The starting design was an 86-residue helical minibinder set against the bacterial Stage V sporulation protein S.

Target sequence: MEVLKVSAQSNPKAVAGALTAVFRQHGKAEVQAVGAGAVNQAVKAIAIARGFIAPNGIDLVMIPAFAEINIDGEERTAIKFIVEPR

Starting binder sequence: SEEIQEQMPPYAFDLAGESIGHLEELGSPEALAYAARLKEAAARLAREVESGELSSRQLFRRAEELFDLTLEANRHIPAERARRQQ

This is the structural model for those sequences.
């Protein structure tokens, strides 16, 4: 399963498009964000994705959790959003 | 993340196509009007992509317009489904 990594500079609409594609392929998706700005963009992207997937009769939800990710060989704490149908 | 953003037009075409299918299944005059608008907007974007005259940023903004119309159209699909379920 692909993990979508989001930054503070990410475009929420573009992330939402990719998120919807991953979700349609796998029935779930994961979004990772490090820092408040990236978290903001991730939440916006998930909100937009709900608009794309609603016609399929699916109500997307997200579950936030802490994650450890590697950035340049070092572990960093991130927020991940597990996106799944309700 | 930026690589995903550069693939915006394909995502926009796929999302619009899904909505067109749902709208045509509904078949109400309003739904068919949205389907026609989506088809026209998608055809314009396809011509702009094929022309090669627009920059990646210009194509991204054109794809955003199709995204926005798709989201608008989709708001009419859940309402139709809710009525049918009663």
């Amino acid at each position: 399963m692909e993990v979508l990594k989001v930054s503070a500079q990410s475009n929420p609409k573009a992330v939402a498009g990719a998120l919807t594609a991953v979700f349609r392929q796998h029935g779930k998706a994961e979004v990772q964000a490090v820092g408040a700005g990236a978290v903001n963009q991730a939440v916006k992207a998930i909100a937009i994705a709900r608009g794309f997937i609603a016609p399929n009769g699916i109500d997307l939800v997200m579950i936030p959790a802490f994650a450890e990710i590697n950035i340049d060989g070092e572990e960093r704490t991130a927020i991940k959003f597990i996106v799944e149908p309700r | 993340s930026e690589e995903i953003q550069e693939q915006m037009p394909p995502y926009a075409f796929d999302l619009a196509g899904e909505s067109i299918g749902h709208l045509e299944e509904l078949g109400s005059p309003e739904a068919l009007a949205y389907a026609a608008r989506l088809k026209e907007a998608a055809a314009r974007l396809a011509r702009e992509v094929e022309s090669g005259e627009l920059s990646s940023r210009q194509l991204f903004r054109r794809a955003e317009e199709l995204f926005d119309l798709t989201l608008e159209a989709n708001r009419h699909i859940p309402a139709e489904r809710a009525r049918r379920q009663q």

Every structure and binding outcome described here is a prediction, with no experimental measurement behind it.

The binder lay on the target with its first and third helices. Along helix 1, Ile4, Met8 and Tyr11 covered a stretch of small target residues, Ala14, Gly17, Ala18 and Ala21. Further along, binder Leu15 met target Thr20 and Phe52, Glu18 rested against target Arg24, and His22 reached target Pro55.

On helix 3, binder Phe60 sat against target Asn11 and Ala14, while Glu64 and Asp68 formed salt bridges with target Lys13. Binder Phe67, Thr70 and Leu71 gathered around target Phe52, and Asn74 and Ile77 lay by target Pro55. Each round made a change to the best design so far, called the reference, and was judged against it.

Round 1 made N74W in helix 3, and the variant was predicted to bind far worse. Asn74 had hydrogen-bonded to the backbone of target Gly51 while lying against Pro55. With tryptophan there, the binder could not be placed reliably. A short amide suits a close approach to a backbone, and the large indole probably could neither fit the space nor reproduce the bond. The starting design remained the reference.

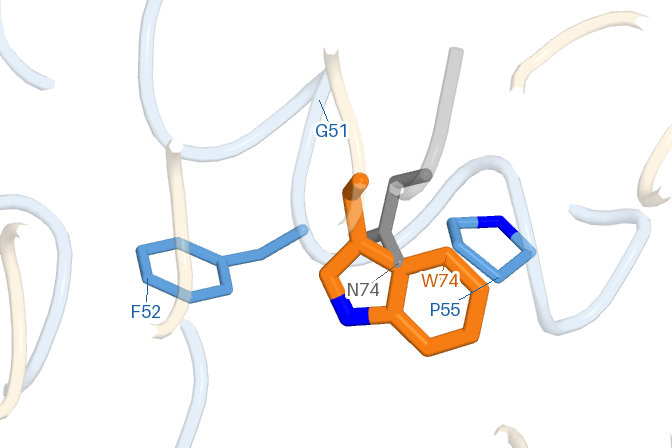
N74W beside target Gly51, Phe52 and Pro55, with the old side chain in gray, the new one in orange and target residues in blue. Dashes in these pictures mark polar contacts in a single prediction; some don't hold up in repeat predictions, and the text doesn't count them.

In round 2, L15W in helix 1 gave a far poorer predicted binder and was discarded. Leucine had fitted against target Thr20 and Phe52, whereas the tryptophan variant had no dependable pose from which to read contacts. Crowding was the likely cause, since a rigid double ring needs much more room between helices than leucine does.

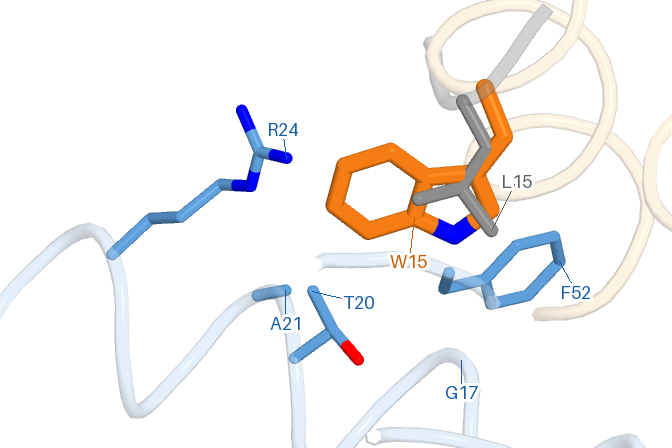
L15W with target Gly17, Thr20, Ala21, Arg24 and Phe52.

Round 3 tried L15P at the same position, and predicted binding was much weaker. No trustworthy arrangement of the complex emerged. Proline lacks a backbone amide hydrogen and tends to kink a helix, so it may have disturbed helix 1 as well as removing leucine's reach toward target Thr20 and Phe52. The change was dropped.

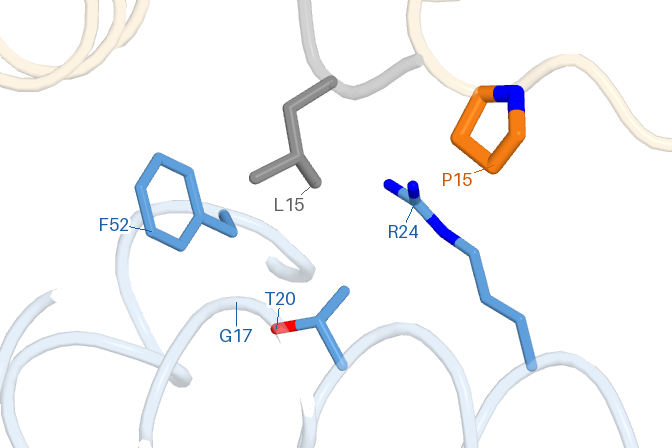
L15P laid onto the earlier design's pose, near target Gly17, Thr20, Arg24 and Phe52.

Round 4 introduced R81M, late in helix 3, and was predicted to bind about as well as the reference. Arginine had only grazed target Gly57, and methionine found no lasting partner. Elsewhere, binder Phe60 lost its contact with target Ala14. Neither that contact nor the charge at position 81 appeared to count for much in this design, and Arg81 stayed.

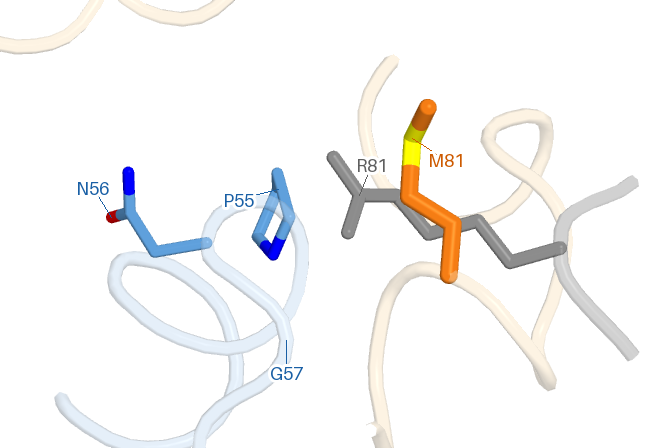
R81M near target Pro55, Asn56 and Gly57.

With E18W in helix 1, the round 5 variant was predicted to bind worse. Glu18 had lain against target Arg24, and its replacement left the binder's placement uncertain. Although no salt bridge had been modelled there, a flexible acidic side chain plausibly suited the arginine's surroundings better than a bulky aromatic one. The reference kept its glutamate.

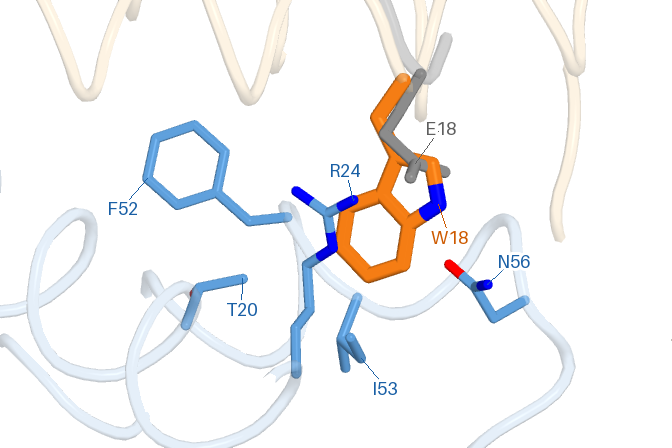
E18W among target Thr20, Arg24, Phe52, Ile53 and Asn56.

Round 6 made L15V in helix 1, and the variant was predicted to bind more tightly. Valine touched the same target residues as leucine, Thr20 and Phe52, while binder Phe60 lost its contact with target Ala14. The contacts alone therefore did not explain the gain. One reading, consistent with the tryptophan and proline results, was that this spot favored a compact hydrophobic side chain on an intact helix. The L15V design became the reference.

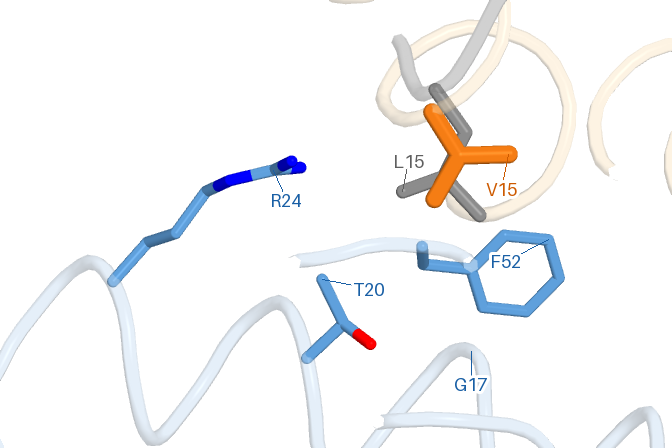
L15V with target Gly17, Thr20, Arg24 and Phe52.

Round 7 brought D68Q to helix 3, giving a much poorer predicted binder. Asp68 had formed a salt bridge with target Lys13, and the glutamine variant could not be positioned with confidence. Glutamine is polar but neutral, so loss of the charge pairing was the likeliest cause, though its extra length may also have mattered. Asp68 was retained.

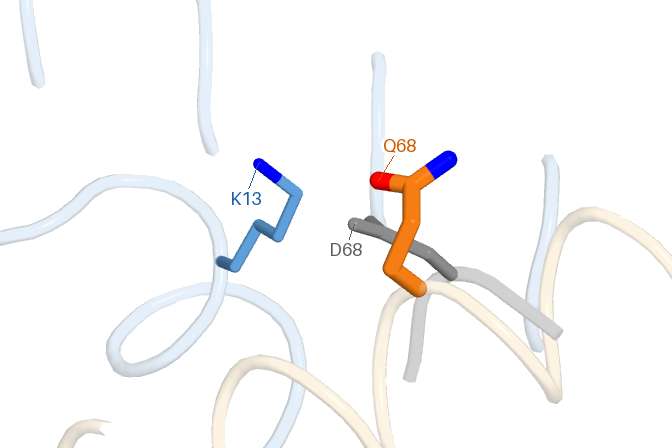
D68Q beside target Lys13.

In round 8, P78L in helix 3 gave a far better predicted binder. Proline had made no stable contact with the target, but leucine settled against target Ala54. Binder Arg81 also gained a hydrogen bond to the backbone of target Pro55. Leucine offered new hydrophobic surface, and removing a proline may have let this end of the helix adopt a more regular shape that brought Arg81 into position. The round could not separate these effects. This design, carrying L15V and P78L, became the reference.

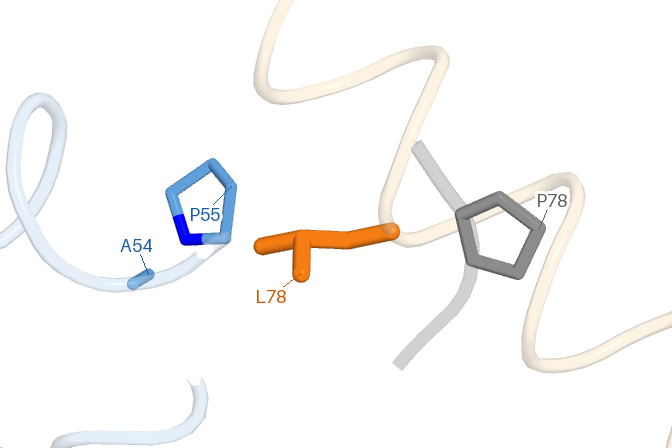
P78L next to target Ala54 and Pro55.

Round 9 tested F67I in helix 3 and left predicted binding about the same. Phenylalanine had contacted target Lys13, Gly17 and Phe52, and isoleucine kept Lys13 and Phe52 but no longer reached Gly17. Meanwhile binder Met8 picked up target Lys13, and binder His22 came to rest on target Asn56. A smaller hydrophobic residue seemed adequate, perhaps helped by those adjustments, but the reference kept Phe67.

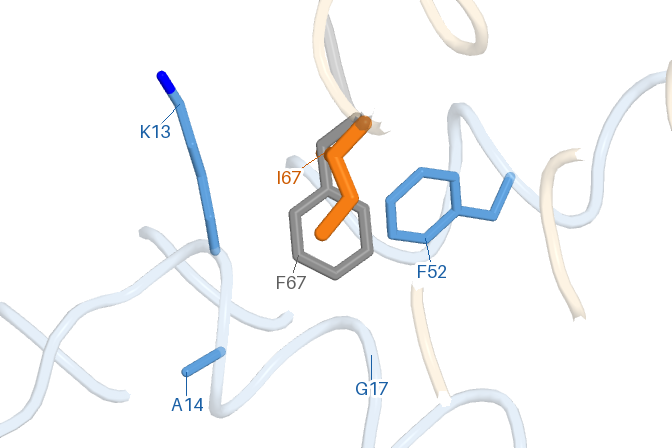
F67I with target Lys13, Ala14, Gly17 and Phe52.

Q85A, near the binder's C-terminus, was predicted in round 10 to bind neither better nor worse. Neither glutamine nor alanine held a contact with the target, so trimming the side chain apparently removed nothing the interface used. The change was not carried forward.

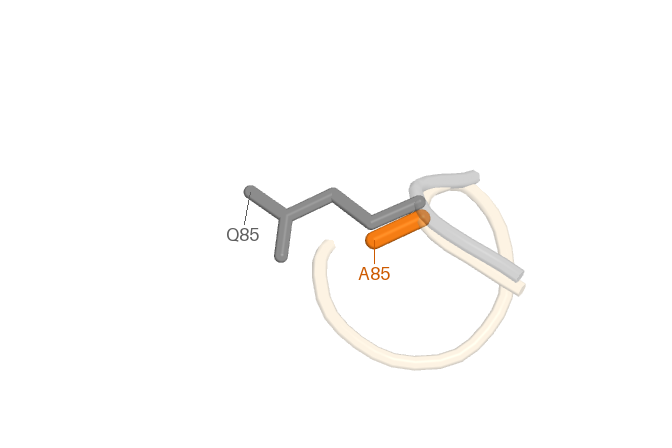
Q85A, with no target residue close enough to be drawn.

Round 11 placed E40R in helix 2, with essentially no effect on predicted binding. The position was off the interface before and after, which probably explained why even a reversal of charge went unnoticed. The reference stood.

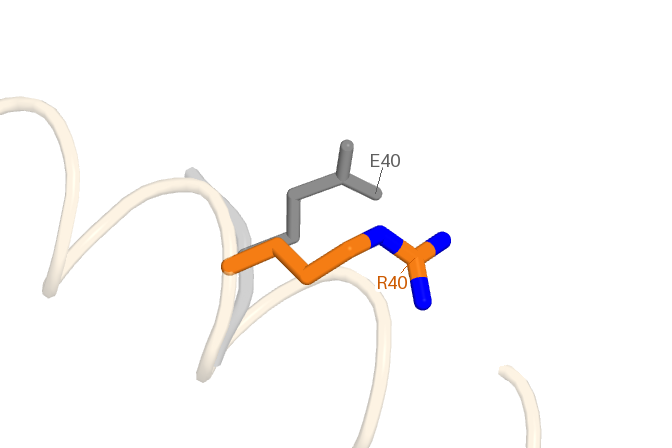
E40R, with no target residue in drawing range.

The round 12 variant, R84Q near the end of helix 3, was about as good a predicted binder as the reference. Unlike binder Arg81 a turn earlier, Arg84 had no settled partner on the target, and glutamine found none either. Its charge appeared dispensable, and the change was set aside.

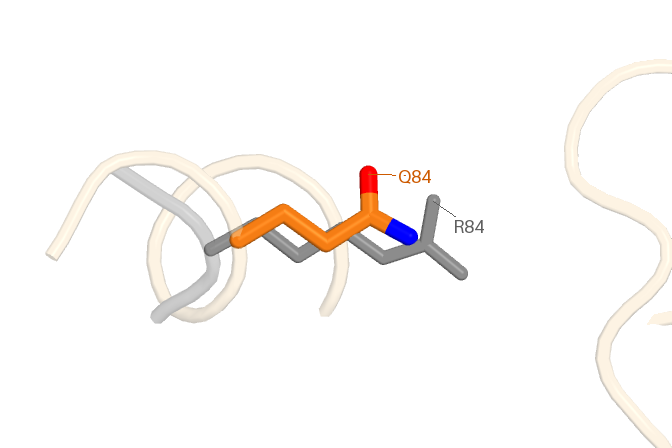
R84Q, without any target residue near enough to show.

Round 13 made Q5R early in helix 1, and predicted binding held level. Glutamine had brushed target Ser10 and Ala14, whereas arginine brushed target Gln9. The longer side chain seemed only to trade one marginal approach for another at the rim of the interface, so Gln5 stayed.

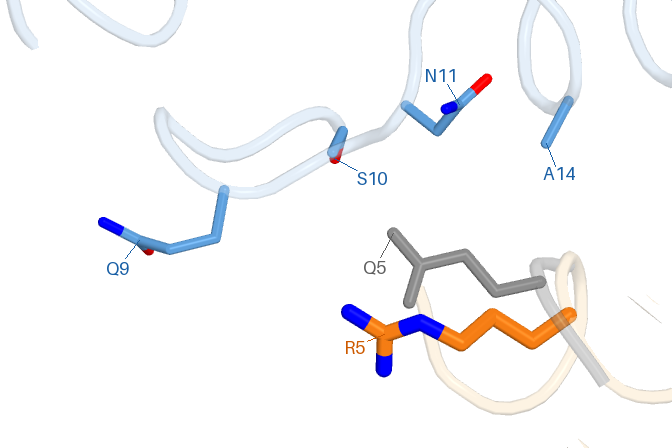
Q5R near target Gln9, Ser10, Asn11 and Ala14.

In round 14, Q7R in helix 1 was predicted to bind about as tightly as the reference. Neither side chain engaged the target. Elsewhere, binder Glu64 regained the salt bridge to target Lys13 that was present at the start but absent from the reference. Its return brought no evident benefit, and the change was not kept.

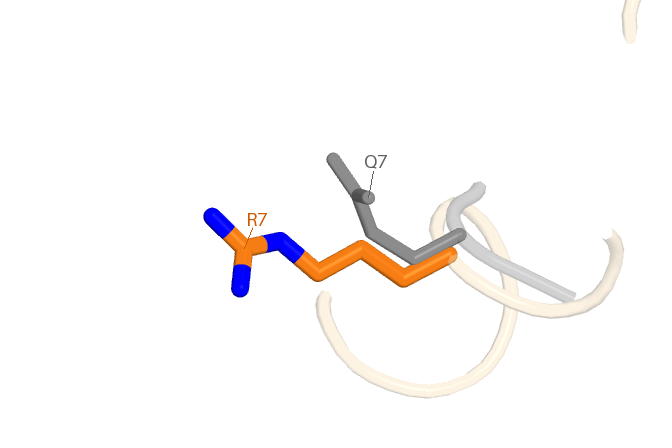
Q7R, with no target residue close enough to appear.

Round 15 put A36R into helix 2 and produced a comparable predicted binder. Alanine had no persistent contact with the target, and the much longer arginine made none. As at position 40, this helix seemed able to take a new charge without involving the interface. The reference was unchanged.

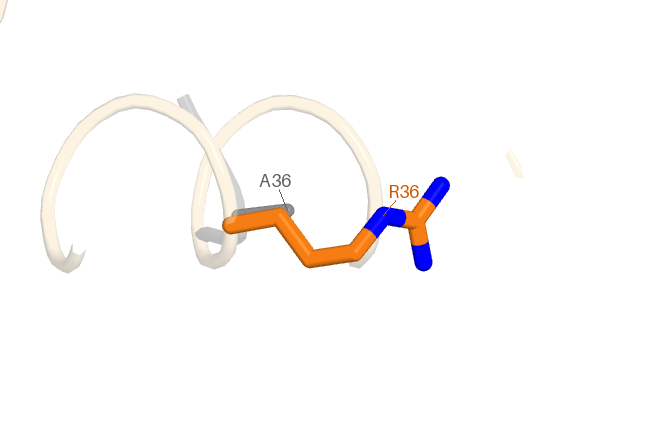
A36R, with the target too distant to be drawn.

Round 16 put I77R into helix 3, and the variant was predicted to bind far more weakly. Ile77 only lightly touched target Pro55 in the reference, yet with arginine the complex had no reliable pose. So slight a contact did not account for so large a loss. A long, charged side chain may have disrupted the binder's own packing or the neighboring patch formed by its Asn74 and Leu78. Isoleucine was retained.

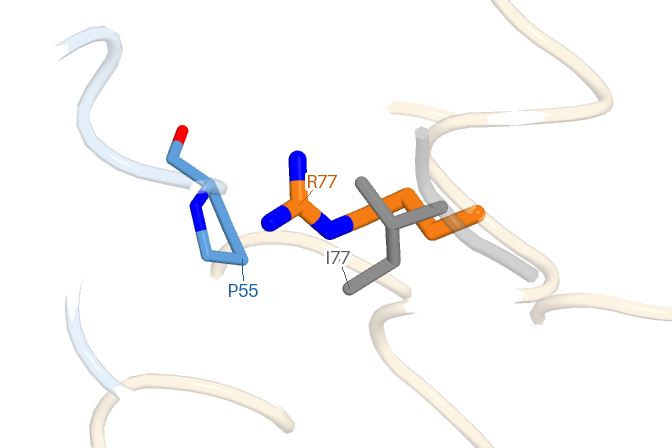
I77R laid onto the earlier design's pose, beside target Pro55.

F60Y in helix 3 made little difference to predicted binding in round 17. Phenylalanine had leaned on target Asn11, while tyrosine, with its added hydroxyl, kept no regular contact. That this could be lost without a clear cost suggested that it contributed little. The reference kept Phe60.

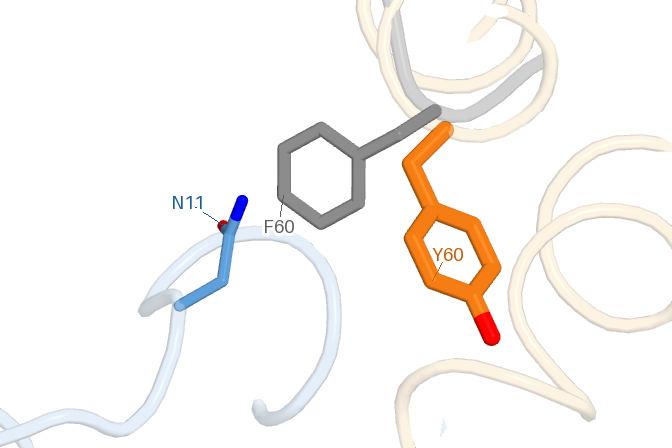
F60Y beside target Asn11.

Round 18 tried Q5S in helix 1, and the variant was predicted to bind much as the reference did. The short serine gave up glutamine's faint contacts with target Ser10 and Ala14, and the salt bridge between binder Glu64 and target Lys13 appeared again. As in round 14, that bridge came with no net gain, and the change was left behind.

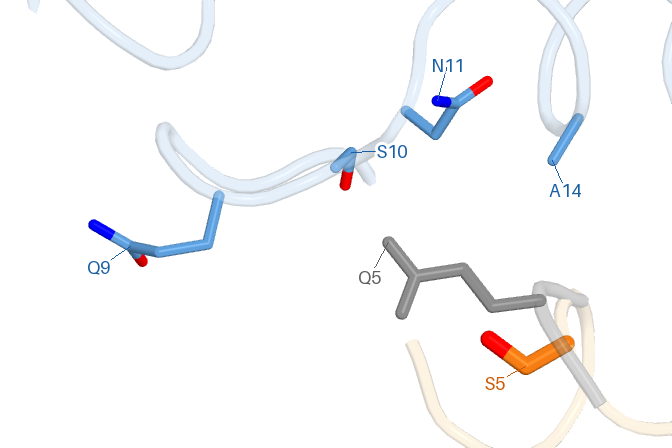
Q5S near target Gln9, Ser10, Asn11 and Ala14.

Round 19 made Q5E, which also left predicted binding essentially unchanged. Glutamate skimmed target Gln9, Asn11 and Ala14, where glutamine had skimmed Ser10 and Ala14. Positive, negative and small neutral replacements had all fared alike, suggesting that position 5 was too loosely engaged to favor any of them. The reference stood.

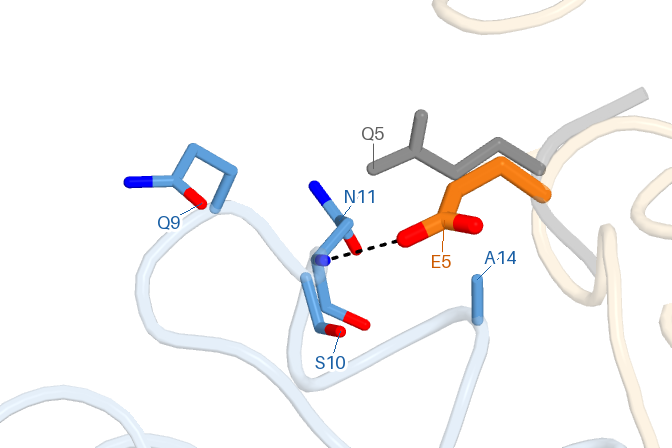
Q5E with target Gln9, Ser10, Asn11 and Ala14.

The best design overall was the one from round 8, carrying L15V and P78L. It was predicted to bind far better than the starting design, and its interface was modelled with confidence.

Final binder sequence: SEEIQEQMPPYAFDVAGESIGHLEELGSPEALAYAARLKEAAARLAREVESGELSSRQLFRRAEELFDLTLEANRHILAERARRQQ

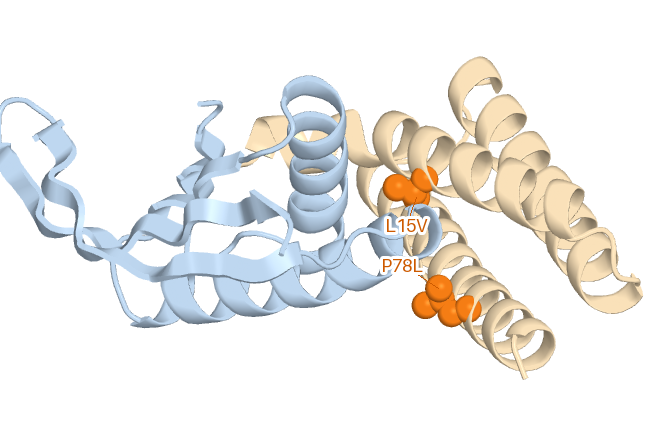
The whole final complex, with the target in pale blue, the binder in pale orange and the side chains that differ from the start as orange spheres.

Taken together, the predictions favored a binder that surrounded target Phe52 with mostly hydrophobic side chains from helices 1 and 3, here Val15, Phe67, Thr70 and Leu71. Position 15 did best with compact valine, and position 67 accepted either phenylalanine or isoleucine. Binder Ile4, Met8 and Tyr11 covered the target's alanine- and glycine-rich helix face, and His22 met target Pro55 and Asn56, although none of these positions was varied. Toward the end of helix 3, the predictions strongly favored leucine over proline at position 78, where it lay on target Ala54 and was accompanied by a hydrogen bond from binder Arg81 to the target backbone.

Around that core, the predictions favored particular polar side chains on the binder: acidic Asp68 for target Lys13, the small amide of Asn74 for the backbone of target Gly51, and Glu18 beside target Arg24. They disfavored tryptophan at binder positions 15, 18 and 74, proline at 15, neutral glutamine at 68 and arginine at 77. The changes tried at rim positions 5 and 60, and away from the interface at 7, 36, 40, 84 and 85, were tolerated but offered no predicted gain in binding.